The target is a phage gp6-like head-tail connector protein from unclassified Muribaculaceae, possibly a single domain of it. Its binding site is mostly helical, with some loop residues, and mixes charged and hydrophobic side chains.

Target sequence: MTDLERLRQQCRIDFEDPATDSLLLSLQRQGEAFVLSRVNRTREELVEIGGGEWPEDLRLAVLVFVADHYANPEGRERPNLTLEYLVRPYQRLTV

The binder is an antibody Fv, starting from: VH: QVQLVQSGAEVRKPGASTKVSCKASGYTFTYYDMHWVRQAPGQGLEWMGIIYPKDGSTTYAQKLQGRVTMTRDTSTSTVYMELSSLRSEDTAVYYCARANPLRVFTADALDYWGQGTLVTVSS VL: QSVLTQPSSVSGTPGQRVTISCSGSSSNIRAHFVNWYQQLPGTAPKLLIYGDDERYSGVPDRFSGSKSGTSASLAISGLQSEDEADYYCAAQDDSLNAYVFGGGTKLTVL

All structures and binding effects described here are computed rather than measured. Numbering is sequential along each chain, and binder residues are marked VH or VL.

At the start, CDR-H3 rests VH V104 against target Q28, E32, W54, R59 and V62, and VH F105 against target D3, R6, Q28, R59, V62 and L63. On either side, VH R103 forms a salt bridge with target E32 and VH T106 hydrogen-bonds to target D3. Each step is compared with the parent sequence, the best design up to that point.

## Step 1: VH Y31F, VH N100S and VL R30G

Together, VH Y31F, VH N100S and VL R30G give a predicted gain and enter the parent sequence. Without its hydroxyl, the ring at VH 31 still lies against target E48, G51 and G52. VH 100 gives up marginal contact with target E44 and V47, while VL 30 still only grazes target L4. A new backbone hydrogen bond from VH P101 to target W54 suggests a better-seated CDR-H3, though no single mutation can be credited.

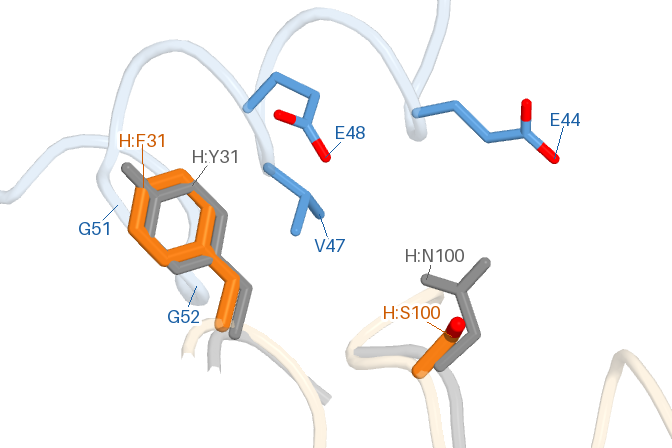
VH Y31F and N100S near target E44, V47, E48, G51 and G52, with old side chains gray, new ones orange and target residues blue. In every panel, a dashed line is a polar contact in that particular model; only those that persist from model to model count as bonds in the text.

## Step 2: VH F31Y and R103P

With VH F31Y and R103P, predicted binding is much weaker, so the parent sequence stays. The restored tyrosine makes the same contacts as phenylalanine. Proline is the likelier cause: it removes the salt bridge to target E32 and constrains the loop, where VH P101 loses its bond to target W54.

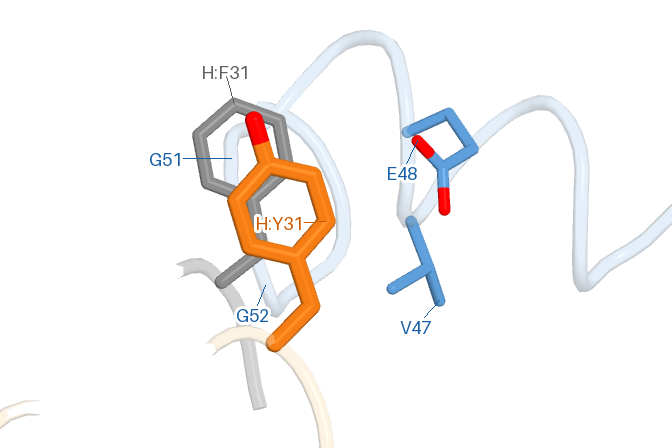
VH F31Y beside target V47, E48, G51 and G52.

## Step 3: VH T106F

VH T106F produces a large predicted loss and is dropped. Phenylalanine has no hydroxyl to offer target D3 and scarcely contacts it. Neighboring VH F105 also loses contact with target V62, suggesting that the added bulk disturbs the loop.

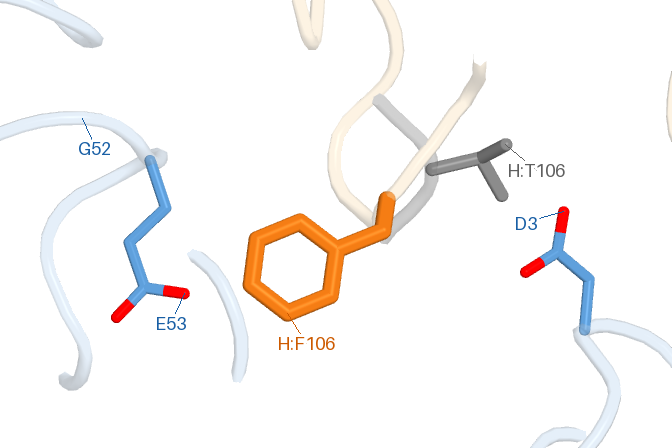
VH T106F with target D3, G52 and E53.

## Step 4: VH Y32W, V104A and F105Q

The variant carrying VH Y32W, V104A and F105Q ranks far lower and is set aside. It cannot be placed reliably on the target, so its contacts are unknown. Shrinking the valine and making VH 105 polar plausibly undermines the hydrophobic center, but the VH Y32 hydroxyl also goes, and that residue was hydrogen-bonded to target E48.

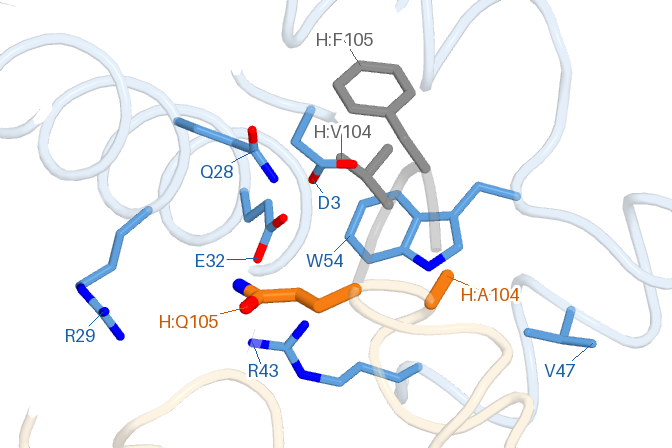
VH F105Q and V104A laid onto the parent's pose, near target D3, Q28, E32 and W54.

## Step 5: VH P53K

VH P53K is predicted to strengthen binding and joins the parent sequence. The CDR-H2 proline makes no lasting contact, whereas lysine hydrogen-bonds to the backbone of target G52. A long, flexible donor appears well suited to reaching this target loop.

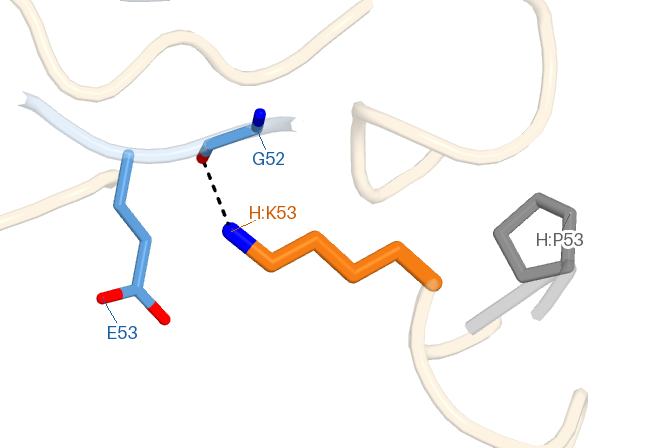
VH P53K beside target G52 and E53.

## Step 6: VH R103P and V104P

Combining VH R103P and V104P brings a large predicted loss, and neither is kept. Target E32 loses both its salt bridge and its hydrogen bond to the VH 104 backbone, consistent with proline's lack of an amide hydrogen. Packing at VH 104 also retreats from target Q28, R59 and V62.

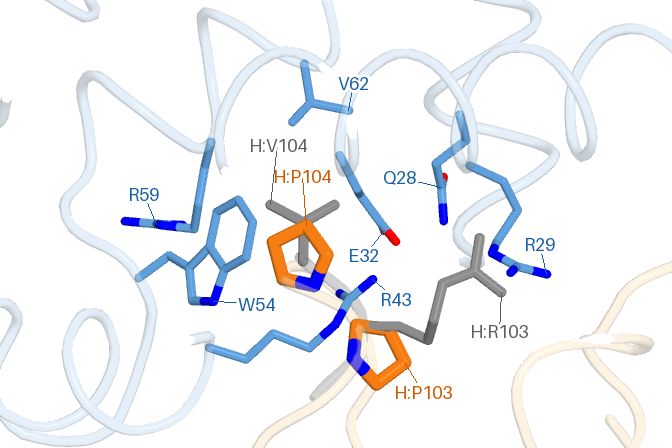
VH V104P and R103P among target Q28, E32, R43, W54, R59 and V62.

## Step 7: VH L102A and V104I

The VH L102A and V104I variant is expected to be a weaker binder and is not retained. Alanine preserves the backbone hydrogen bond to target R43 but not leucine's packing against it. Isoleucine keeps most of valine's contacts, although both it and VH F105 lose target Q28. Either lost packing or crowding could be responsible.

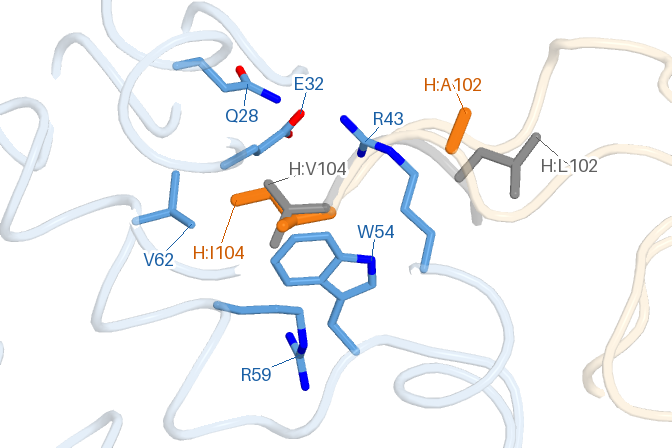
VH V104I and L102A with target Q28, E32, R43, W54, R59 and V62.

## Step 8: VH Y32F, R103I and T106F

VH Y32F, R103I and T106F are together predicted to weaken binding, leaving the parent sequence unchanged. Each removes a polar interaction with an acidic residue: target E48, E32 and D3, respectively. The replacements all make nonpolar contacts, and VH K53 gains a salt bridge to target E53, but these apparently do not compensate.

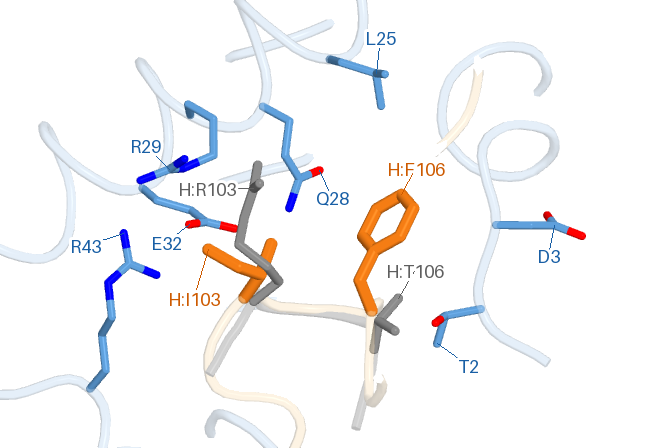
VH R103I and T106F near target D3, Q28, R29 and E32.

## Step 9: VH F105Y and T106S

With VH F105Y and T106S, the design ranks far lower and is discarded. Tyrosine still meets target R6, R59 and L63 but loses D3, Q28 and V62, and serine makes no stable contact. An added hydroxyl may fit poorly in the ring's partly hydrophobic site, although this step cannot separate the mutations.

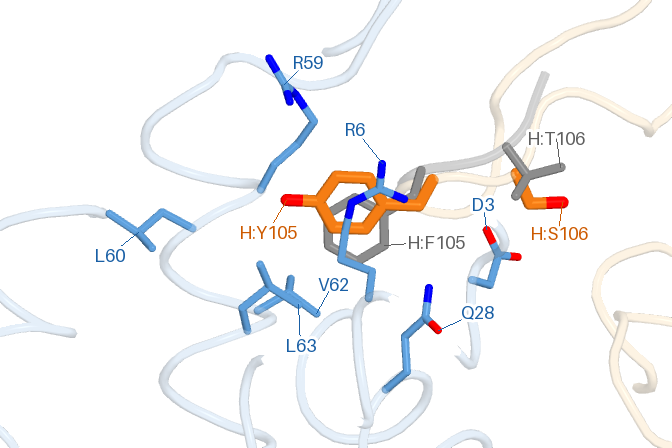
VH F105Y and T106S with target D3, R6, Q28, R59, V62 and L63.

## Step 10: VH K53T, VH F105G and VL G30D

Introducing VH K53T, VH F105G and VL G30D makes predicted binding much weaker, and none carries forward. No dependable model of the complex emerges. Removing the extensively packed VH F105 ring is a likely cause, but shortening the lysine that reaches target G52, or adding charge to CDR-L1, may contribute.

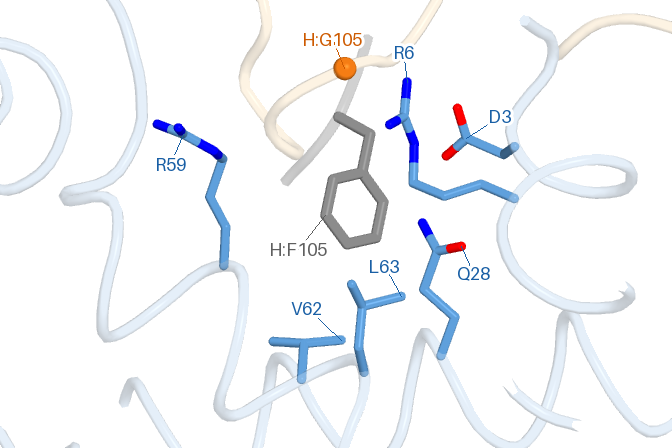
VH F105G laid onto the parent's pose, among target D3, R6, Q28, R59, V62 and L63.

## Step 11: VH T106F

VH T106F, now in a parent sequence containing VH K53, again gives a large predicted loss and is dropped. This time the ring does lie against target D3, while VL E54 loses a salt bridge to target R43. Nonpolar contact seems a poor substitute for a hydrogen bond to the aspartate.

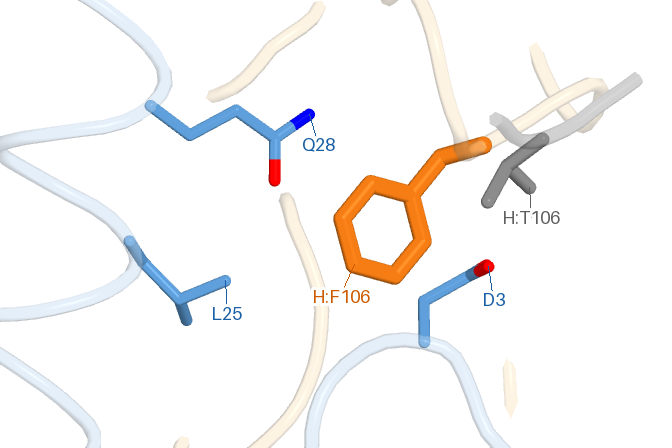
VH T106F near target D3, L25 and Q28.

## Step 12: VH R98Y and VL Y50I

The variant with VH R98Y and VL Y50I is expected to be a stronger binder and becomes the parent sequence. At framework position VL 50, isoleucine keeps tyrosine's packing against target R43 without its hydrogen bond. VH 98 goes from brushing target E44 to no persistent contact.

Elsewhere, CDR-H1 lets go of target E48, VH P101 meets target E53, and VH L102 and T106 gain backbone hydrogen bonds to target W54 and D3, respectively. The benefit may therefore be indirect, through the seating of CDR-H3, and cannot be assigned to either mutation alone.

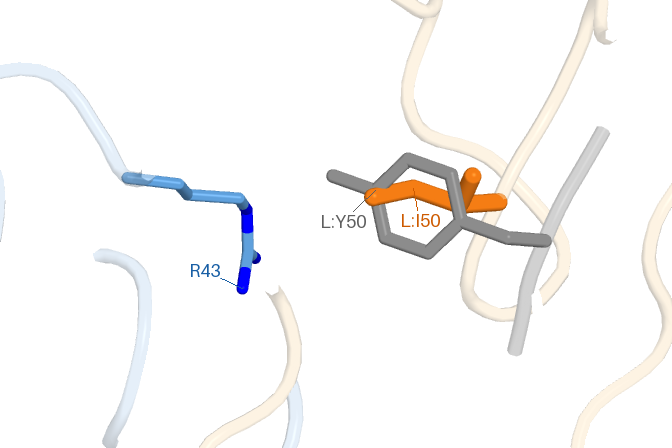
VL Y50I beside target R43.

## Step 13: VH T106S

VH T106S leaves predicted binding about the same, and the parent sequence keeps threonine. Serine retains the side-chain hydrogen bond to target D3, though not the backbone one. The hydroxyl thus appears to matter more than the methyl group, which points toward VH F105Y as the problem in step 9.

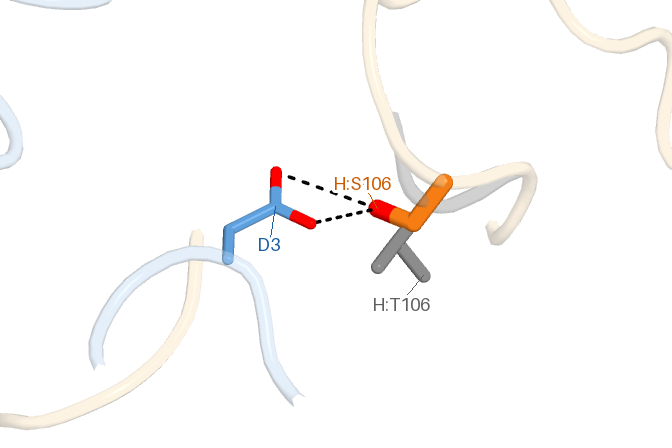
VH T106S beside target D3.

## Step 14: VH Y27T, F31Y and F105W

The combination of VH Y27T, F31Y and F105W ranks about level with the parent sequence and is not adopted. VH 27 has no regular contact before or after, and either ring at VH 31 covers target G51 and G52. Tryptophan preserves the contacts of VH F105 and adds target L7. A larger ring seems acceptable, though the mutations could offset one another.

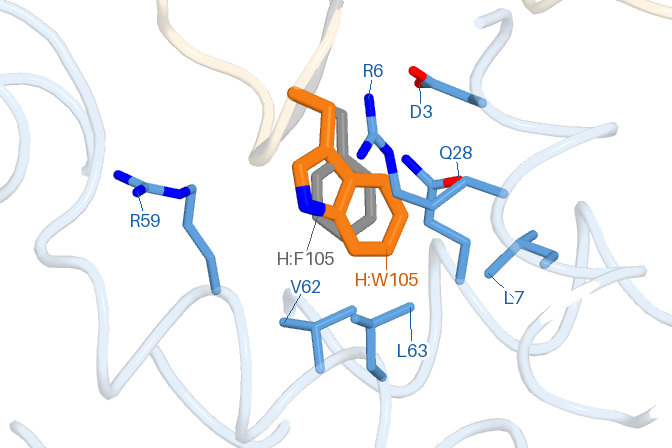
VH F105W among target D3, R6, L7, Q28, R59, V62 and L63.

## Step 15: VL I50E

VL I50E is predicted to weaken binding greatly and is rejected. Although glutamate could in principle pair with target R43, it makes no sustained contact, and isoleucine's packing is lost. CDR-H3 contacts with target Q28, R59 and D3 also suffer. Since tyrosine and isoleucine both lie against this arginine, nonpolar surface seems more useful here than opposite charge.

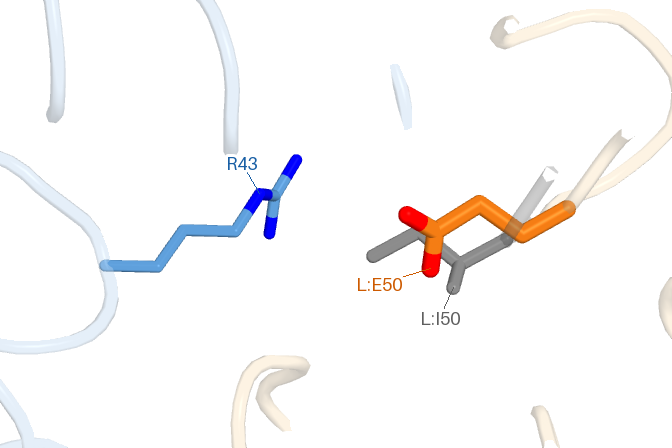
VL I50E beside target R43.

## Step 16: VH F105Y

VH F105Y alone causes a large predicted loss, so phenylalanine stays. The ring leaves target D3, R6, R59, V62 and L63 and contacts only target Q28 and E32, while VH R103 loses its salt bridge. Because tryptophan fits, the hydroxyl's polarity or position is a likelier explanation than overall size.

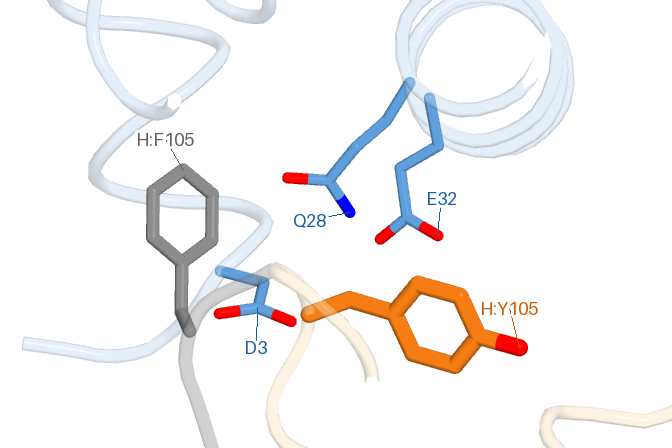
VH F105Y near target D3, Q28 and E32, with the parent laid onto the new pose.

## Step 17: VH P101Q, L102D and V104Q

With VH P101Q, L102D and V104Q, predicted binding is much weaker, and the parent sequence stands. The original residues supply nonpolar contact with a surface that includes target R43, V47, W54 and V62. Polar replacements probably suit it poorly, but the variant's placement is too uncertain to confirm this.

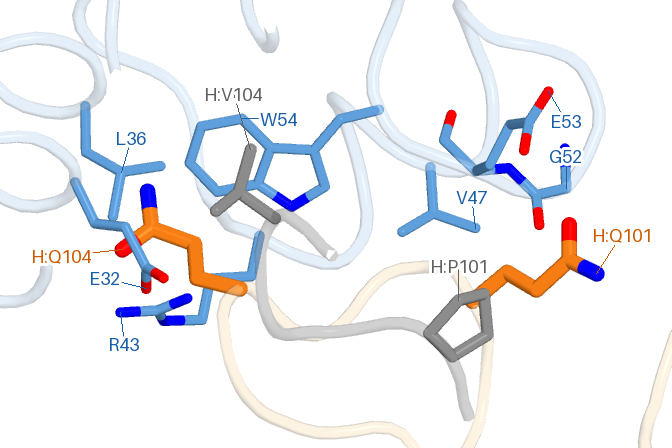
VH V104Q and P101Q laid onto the parent's pose, near target E32, R43, V47, E53 and W54.

## What the target favors

The best design is that of step 12, carrying VH Y31F, P53K, R98Y and N100S with VL R30G and Y50I. It ranks far higher than the start, and its interface is predicted with confidence.

Final sequence: VH: QVQLVQSGAEVRKPGASTKVSCKASGYTFTFYDMHWVRQAPGQGLEWMGIIYKKDGSTTYAQKLQGRVTMTRDTSTSTVYMELSSLRSEDTAVYYCAYASPLRVFTADALDYWGQGTLVTVSS VL: QSVLTQPSSVSGTPGQRVTISCSGSSSNIGAHFVNWYQQLPGTAPKLLIIGDDERYSGVPDRFSGSKSGTSASLAISGLQSEDEADYYCAAQDDSLNAYVFGGGTKLTVL

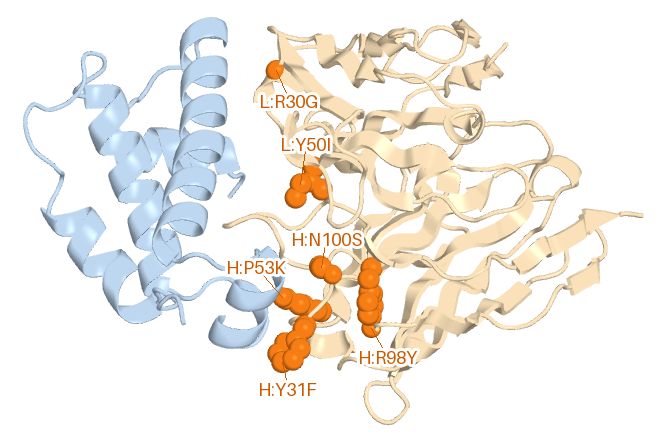
The final complex, with the target pale blue, the binder pale orange and side chains that differ from the start as orange spheres.

The predictions favor an interface carried by CDR-H3. At its center are a compact hydrophobic residue at VH 104, with its backbone free to bond to target E32, and phenylalanine or perhaps tryptophan at VH 105. Around them, they favor the nonpolar VH P101 and L102, arginine at VH 103 for target E32, and a small hydroxyl side chain at VH 106 for target D3. The preferences at VH 101 to 104 rest on combined mutations and are less certain.

At the edges, the favored residues are lysine at VH 53 for the target G52 backbone, an aromatic ring at VH 31, and a hydrophobic side chain at VL 50 against target R43. The predictions argue against prolines at VH 103 and 104, polar replacements in the loop's hydrophobic center, tyrosine or loss of the ring at VH 105, phenylalanine at VH 106, and glutamate at VL 50.